A binder for this site on a bacterial flagellar FlbD family protein faces two kinds of chemistry side by side. The exposed edge of a strand offers backbone groups for hydrogen bonding, while the neighbouring helix presents nonpolar isoleucines flanked by charged residues. The binder here is a nanobody, numbered sequentially along its chain. All structures and outcomes described are a model's predictions, and none comes from experiment.

Target sequence: MIKLTRLNGSELYLNQDLIKSIEEKPDTTIELINGDRILVREQPDEIIDRIIAFRLRIVRLAGGDAQTTQSNVKSTNSFSFFPYF

Starting nanobody: QVQLQESGGGLVQAGGSLRLSCAASGRTDSLLITGWFRQAPGKEREFVATVLWEFGIFVYADFVKGRFTLSRDNAKNMVYLQMNSLKPEDTAVYYCGAKTSHSSLKDSASYDYWGQGTQVTVSS

Predicted complex (target, then binder):
Amino acid sequence: MIKLTRLNGSELYLNQDLIKSIEEKPDTTIELINGDRILVREQPDEIIDRIIAFRLRIVRLAGGDAQTTQSNVKSTNSFSFFPYF
Amino acid sequence: QVQLQESGGGLVQAGGSLRLSCAASGRTDSLLITGWFRQAPGKEREFVATVLWEFGIFVYADFVKGRFTLSRDNAKNMVYLQMNSLKPEDTAVYYCGAKTSHSSLKDSASYDYWGQGTQVTVSS
Repeated sequence: MIKLTRLNGSELYLNQDLIKSIEEKPDTTIELINGDRILVREQPDEIIDRIIAFRLRIVRLAGGDAQTTQSNVKSTNSFSFFPYF
Repeated sequence: QVQLQESGGGLVQAGGSLRLSCAASGRTDSLLITGWFRQAPGKEREFVATVLWEFGIFVYADFVKGRFTLSRDNAKNMVYLQMNSLKPEDTAVYYCGAKTSHSSLKDSASYDYWGQGTQVTVSS
């Protein structure tokens, strides 16, 4: 799940696997695989960054690099220092 | 090494349709993003649409407004741009670009590979 913001400011949690497309109309429009459309305040790049960040946490990247998709970087630290890594 | 080859450009009247194709060959397993940009004379290369291969997500520029539809064939490493309701202002060279990172989807400078381009001309 990624957290997004509706146009009215309310929070929305979305399963990113349901996303079909993102459009840059005056407001960002997310089209779901079922054809539903959701307007959000976030820009497309922000949405993609949140999807990538969620994927990285699931994969439990070695070395704990917070900024990158470079999941191949070897780390000498053990899982005991990273809760679910 | 990745090579990209565009096809499907041409001359069409306003309101018409064209379908562009981008074929990727070589070491395509490292590509994370493939998409379309366009460049009119005297202008900078402009983002049109892209697909994020890992997620199956399509991203479209504002000016597309539902007129263009991106699709893909994973098995053939093909990306297609169906362009409908074409306008004279859509006249440009359309480039297929691809990259090995997810950042900066709309920034042409971040793309690692480019095709040679295909001319689209829309007459009024």

At the start, the binder's F58 in CDR2 and Y60 in the framework pair their backbone with the target strand from K20 to E24. Binder residues L52, F55, H102 and L105 lie against the helix isoleucines, and E54 and K106 form salt bridges with the target's R55 and E24, respectively. Each mutant is compared with its parent, the best design up to that point.

The first mutant is F58V+S101R. F58 makes backbone hydrogen bonds with target K20 and I22 and rests on S21, while S101 in CDR3 has no lasting contact. The predicted outcome is a gain in binding, and the mutant becomes the parent. V58 keeps the backbone bonds and R101 finds no steady partner, but the pose shifts, bringing the binder's H102 against target D45 and I48 at the cost of contacts with I52 and K25. This reseating may explain the gain, though neither change can be credited alone.

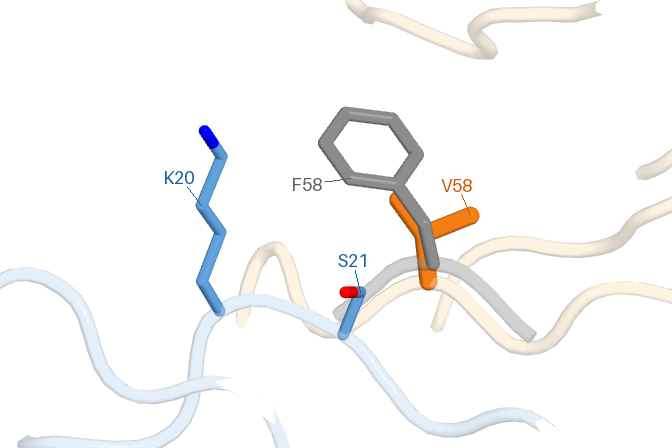
F58V is shown with the old side chain in gray, the new one in orange, and target K20 and S21 in blue. These views use one predicted model apiece and draw its polar contacts as dashes; the description keeps to bonds found in a majority of the models.

L52F+V59T alters two CDR2 residues: L52 lies on target I48, and V59 on target I22, P44 and I48. In the model, the pair appears detrimental to binding. The pose moves and F52 reaches target I48, I51 and I52, but T59 retains only P44. A hydroxyl in a nonpolar patch may be costly, or the larger ring may displace the binder.

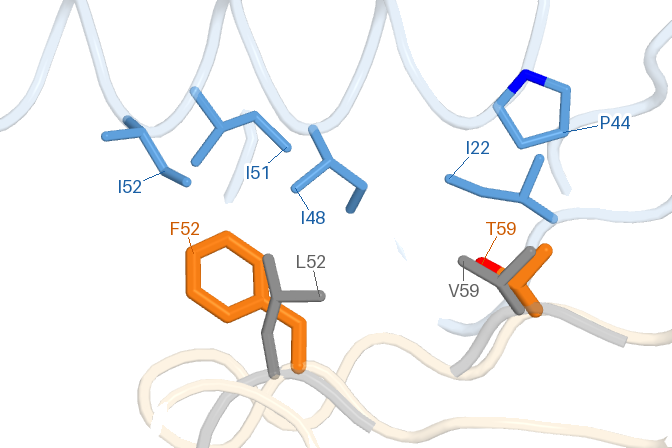
L52F+V59T is shown with target I22, P44, I48, I51 and I52.

In the parent, V58 pairs with the target strand and S104 hydrogen bonds to target D45. If we introduce V58W+S104H, we can expect much looser binding. No reliable pose emerges, so there are no new contacts to interpret. Crowding by either larger side chain is one possibility.

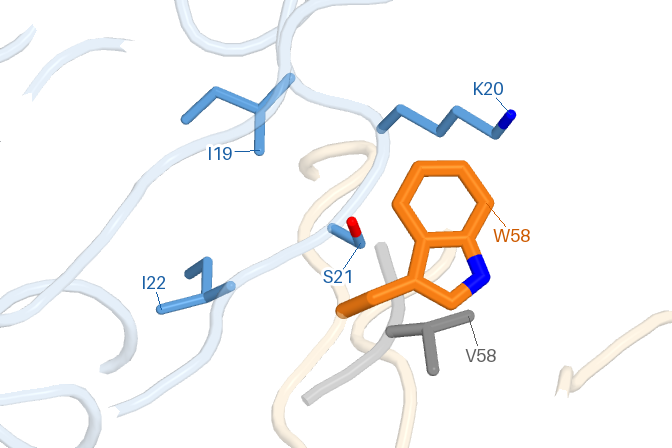
V58W is laid onto the parent's pose beside target I19, K20, S21 and I22.

D29F+I33M changes two CDR1 residues that have no steady hold on the target. Under these changes the interface is predicted to become stronger, and both are carried forward. F29 still has no steady partner, and M33 only grazes target I48, so the contacts do not explain the gain.

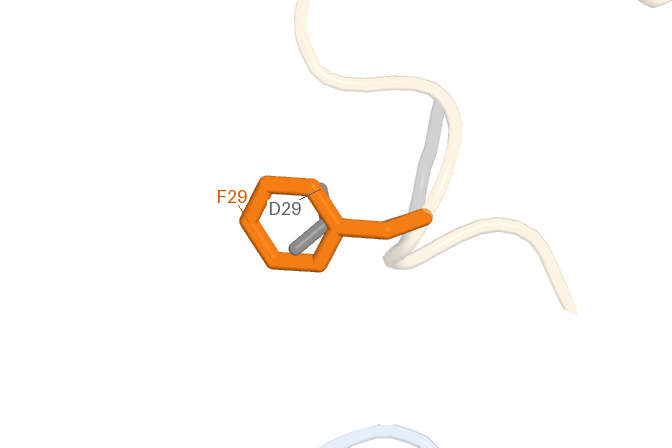
D29F is shown with the old binder laid onto the new pose and no target residue near enough to draw.

K99M+T100R falls in CDR3, where K99 makes no lasting contact and T100 brushes target S80. The computed outcome is a gain in binding, making this mutant the parent. Neither new side chain settles on the target. Elsewhere, binder H102 gains a hydrogen bond to target D45 and binder F55 meets target Q16, while some packing on target I48 and D49 is lost. The benefit may be indirect, through the way the loop sits.

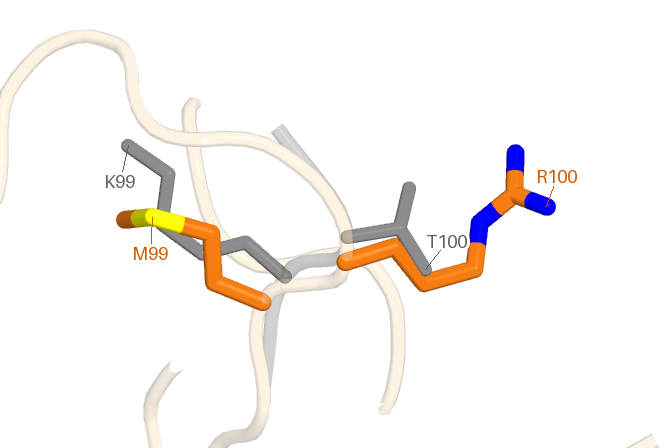
K99M+T100R is shown with no target residue within drawing range.

L32N+G56I replaces a CDR1 leucine that rests on target I52 and a CDR2 glycine that skims target K20. The pair appears severely detrimental to predicted binding, and the model cannot place the mutant with confidence. Asparagine may forfeit a nonpolar contact, or isoleucine may not fit where the loop uses glycine.

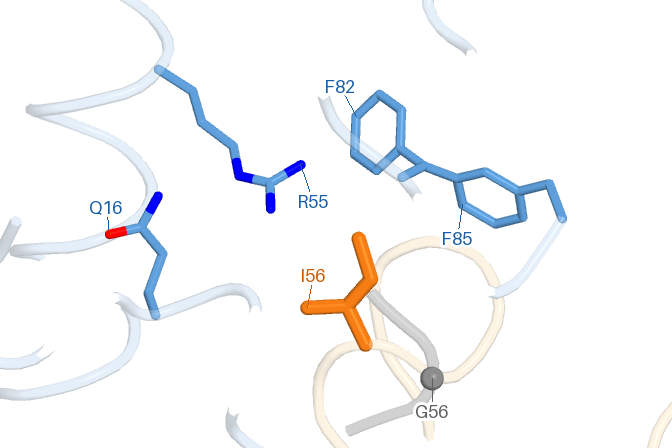
G56I is shown with target Q16, R55, F82 and F85.

The parent's L52 lightly touches target I48 and I51, and its F55 lies against target Q16, I51 and R55. If we introduce L52W+F55D, the prediction is far looser binding, with no dependable pose. Putting a carboxylate beside the target's I51 is plausibly unfavorable, even with R55 nearby, and the bulk of tryptophan may add to the cost.

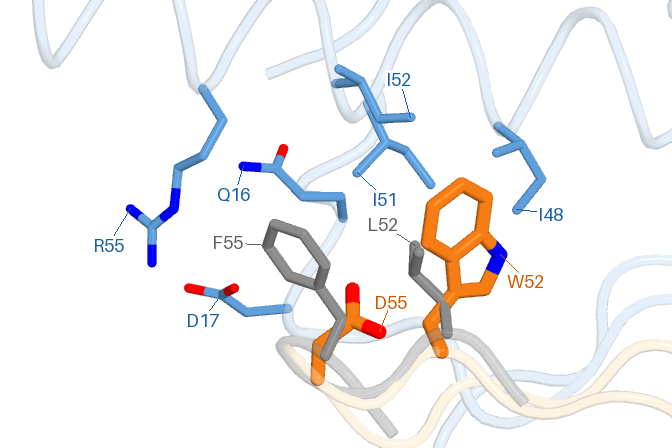
L52W+F55D is laid onto the parent's pose near target Q16, I48, I51, I52 and R55.

R101K+S103V concerns the fringe of the interface, where R101 grazes target S78 and S103 grazes target D45. Under these changes the modelled interface becomes neither stronger nor weaker, and the parent is kept. K101 has no steady contact and V103 remains marginal, suggesting that neither position bears much load.

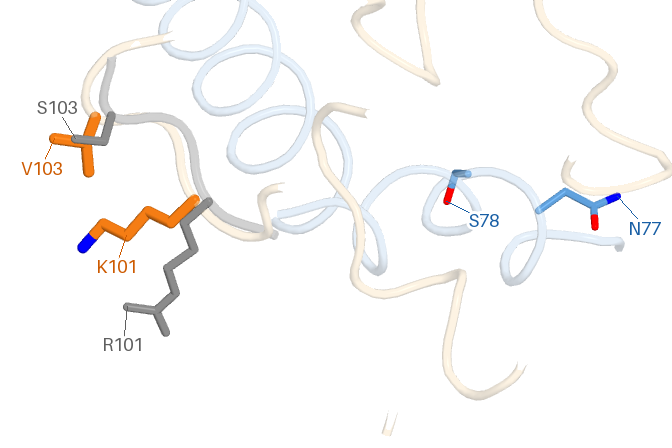
R101K+S103V is shown with target N77 and S78.

L31F+F55Y combines a change at L31, which has no steady contact, with a hydroxyl added to the ring that meets target Q16, I51 and R55. The predicted outcome is no real change in binding, so the parent stays. F31 finds no partner, and Y55 keeps target Q16 and I51 but not R55. An aromatic ring seems to preserve most of what this position supplies.

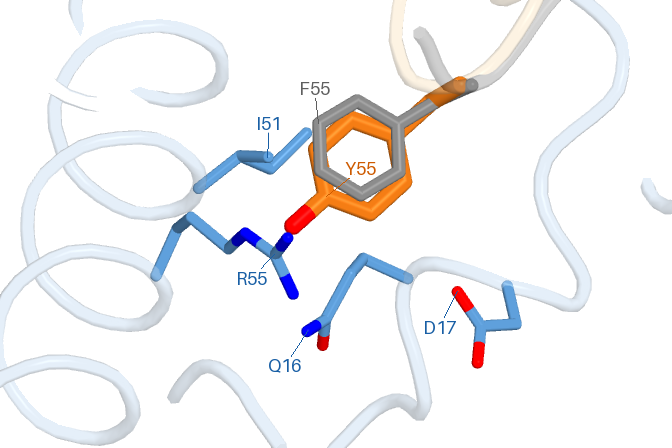
F55Y is shown with target Q16, D17, I51 and R55.

In L32T+L105I, the first leucine lies on target I52, and the second lies on target P44 and D45, with a backbone hydrogen bond to D45. The pair appears inconsequential for computed binding and is not retained. T32 only brushes target I52, whereas I105 keeps the old contacts and adds target I48. Extra packing here and elsewhere on the helix may offset what threonine gives up.

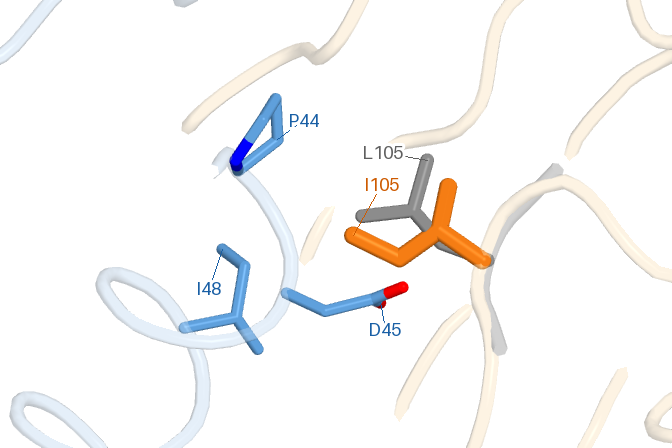
L105I is shown with target P44, D45 and I48.

L31M+L105Q revisits the unengaged L31 and the leucine covering target P44 and D45. If we introduce this pair, the model gives looser binding. M31 makes no steady contact. Q105 adds a hydrogen bond to target D45 but leaves P44, and the binder's H102 loses its own bond to D45. The glutamine probably just trades one polar bond for another while sacrificing nonpolar contact.

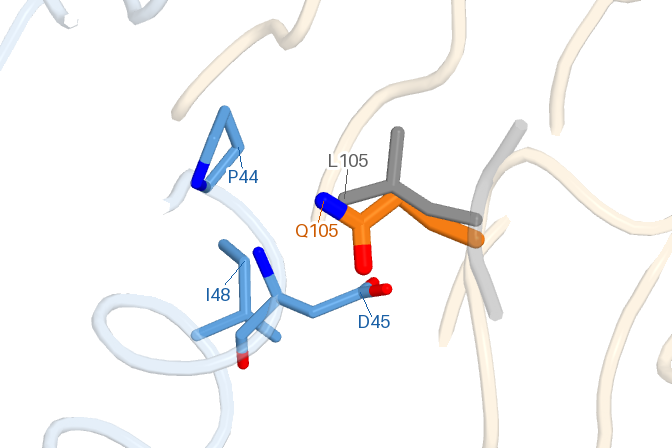
L105Q is shown beside target P44, D45 and I48.

S30R+F55I replaces a serine with no steady contact and the ring lying on target Q16, I51 and R55. Under these changes the interface is expected to weaken. R30 stays unengaged, I55 reaches only target R55, and the binder's E54 loses its salt bridge to that arginine. Nonpolar character alone seems insufficient without the reach of a flat ring.

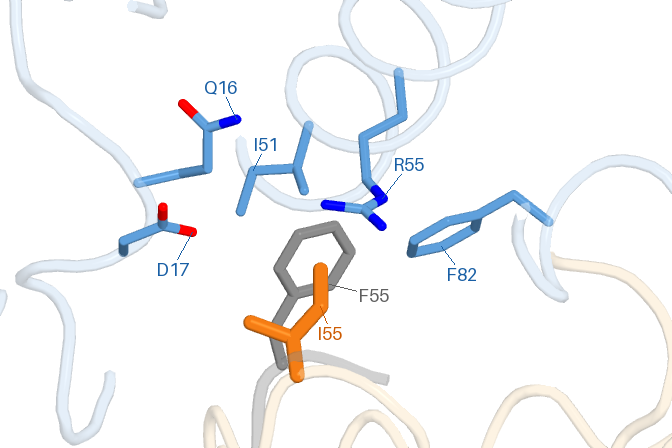
F55I is shown with target Q16, D17, I51, R55 and F82.

L52I+S104D involves two light contacts, L52 with target I48 and I51, and S104 with target D45. The predicted outcome is a large loss of binding. The new isoleucine settles on target I48, but D104 puts a negative charge close to target D45. The pose shifts, and binder F55 leaves target Q16. Repulsion between the carboxylates is a likely contributor, although its effect is not isolated.

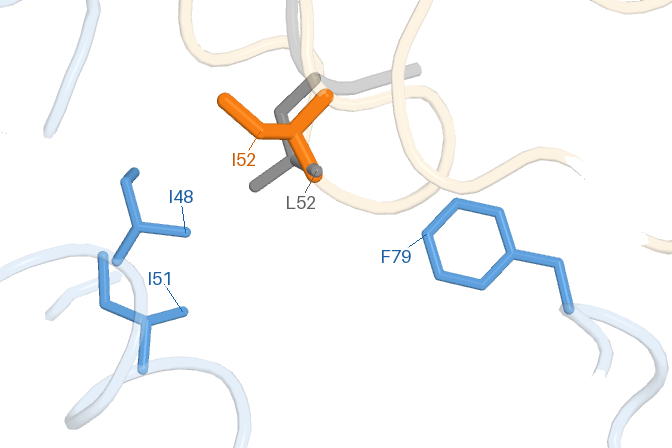
L52I is shown with target I48, I51 and F79.

S30M+F55A changes the unengaged S30 and cuts the side chain on target Q16, I51 and R55 down to a methyl group. In the model, this appears detrimental to binding. M30 just reaches target Y84, and A55 scarcely meets target R55. The loss probably reflects the surface that the ring no longer covers.

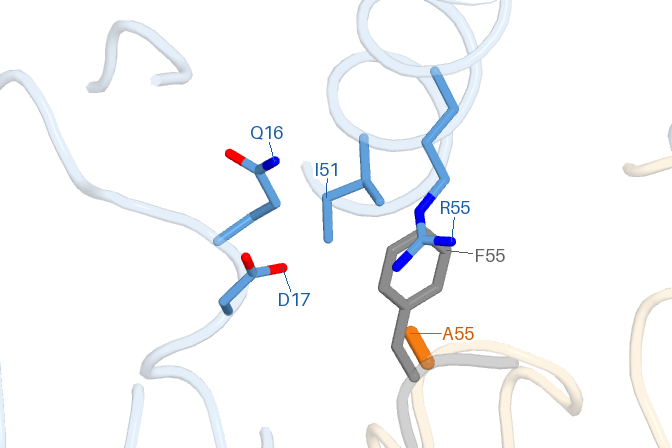
F55A is shown with target Q16, D17, I51 and R55.

The parent's V58 bonds through its backbone to target K20 and I22, and its S103 skims target D45. If we introduce V58G+S103Y, we can expect looser binding. G58 keeps the backbone bonds and Y103 stays peripheral. Binder M33 gains packing on target I48, but binder V59 slips off target P44. Glycine may leave the paired strand too flexible, though tyrosine could share the blame.

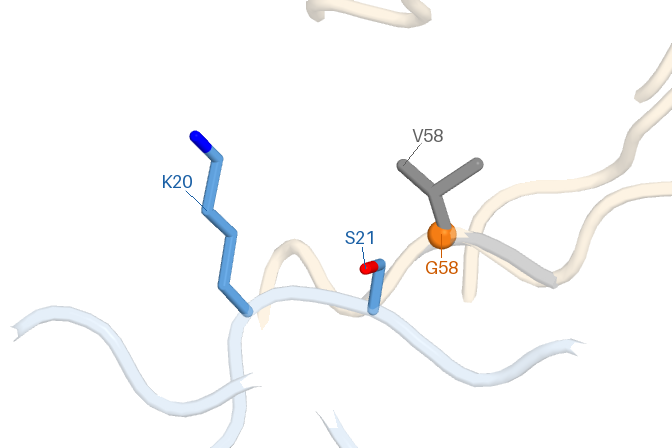
V58G is shown with target K20 and S21.

V58I+S104T adds one carbon each to the valine paired with the target strand and the serine brushing target D45. Under these changes the computed interface becomes weaker. Both new residues keep the old contacts, and again binder M33 gains target I48 while binder V59 loses target P44. The fit may be sensitive even to small additions, but the contacts do not say which one matters.

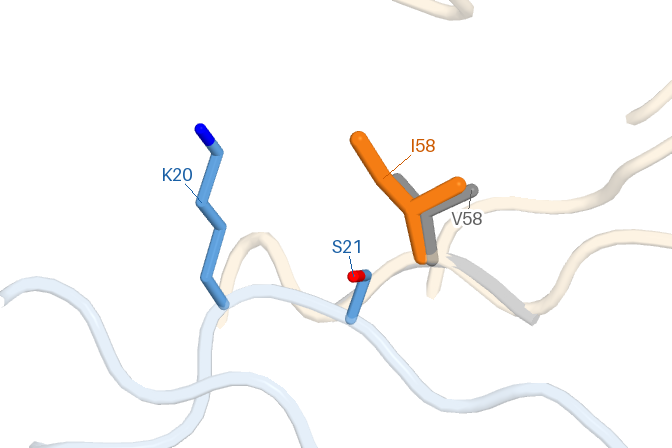
V58I is shown beside target K20 and S21.

S30I+F55G alters the unengaged S30 and removes the side chain that covers target Q16, I51 and R55. The modelled outcome is a large loss of binding. Neither new residue holds the target, and the pose shifts, parting binder L32 from target I52 and binder V59 from target P44. Losing the ring while loosening the backbone plausibly unsettles the neighbouring contacts.

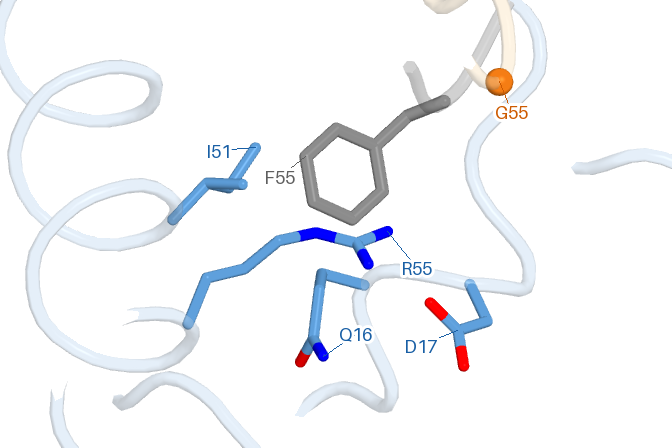
F55G is shown with target Q16, D17, I51 and R55.

In F29V+I57W, the old phenylalanine grazes target P83 and the old isoleucine rests on target I19 and I22. The pair appears strongly detrimental to predicted binding. V29 still grazes P83, while W57 extends its contacts to target K20, I48 and I51, and binder L32 moves from target I52 to Y84. Wider contact need not mean better fit: the indole may act as a wedge between strand and helix.

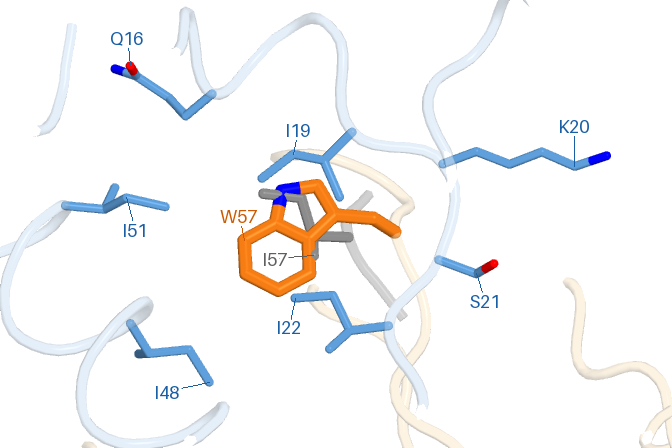
I57W is shown among target I19, K20, I22, I48 and I51.

The parent's L52 sits lightly against target I48 and I51, and its V58 pairs with target K20 and I22. If we introduce L52P+V58L, the prediction is much looser binding, and no trustworthy pose is found. Proline lacks an amide hydrogen and may distort CDR2, while leucine favors strand geometry less than valine does.

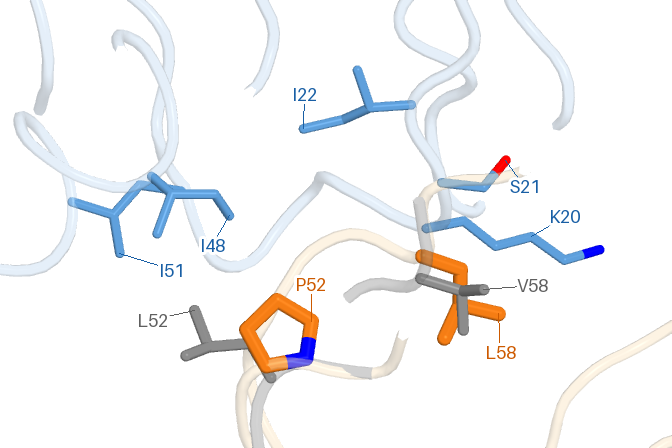
L52P+V58L is laid onto the parent's pose beside target K20, S21, I22, I48 and I51.

The best design overall is the fifth mutant, which carries F58V+S101R, D29F+I33M and K99M+T100R. It is predicted to bind far better than the starting nanobody, and its interface is modelled with confidence.

Final sequence: QVQLQESGGGLVQAGGSLRLSCAASGRTFSLLMTGWFRQAPGKEREFVATVLWEFGIVVYADFVKGRFTLSRDNAKNMVYLQMNSLKPEDTAVYYCGAMRRHSSLKDSASYDYWGQGTQVTVSS

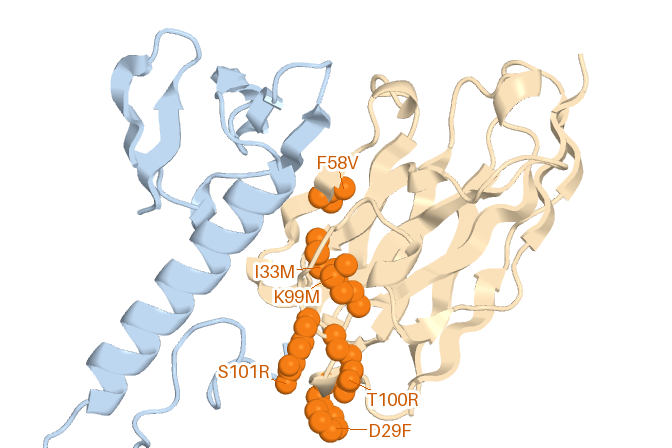
The final complex is shown with the target in pale blue, the binder in pale orange, and side chains that differ from the start as orange spheres.

The predictions favor a binder that pairs with the target's strand and covers the adjoining helix with closely fitted side chains. Binder V58 and Y60 supply backbone bonds to target K20 and I22, while the aliphatic I57 and V59 cover target I19, I22 and P44. Binder position 55 does best with an aromatic ring, phenylalanine or tyrosine, against target Q16 and I51. Position 105 suits leucine or isoleucine over target P44, and binder L32 covers target I52. The binder's H102 lies on the helix and hydrogen bonds to target D45 and D49, and its E54 and K106 complement target R55 and E24.

Because the changes come in pairs, individual preferences remain inferences. With that limit, the predictions disfavor losing the ring at binder position 55, replacing L52 or V58, adding bulk at 56, 57 or 104, making 59 or 105 polar, and placing an acid beside target D45. They favor keeping this core intact and varying the CDR1 and CDR3 positions around it, where changes can help with little direct contact.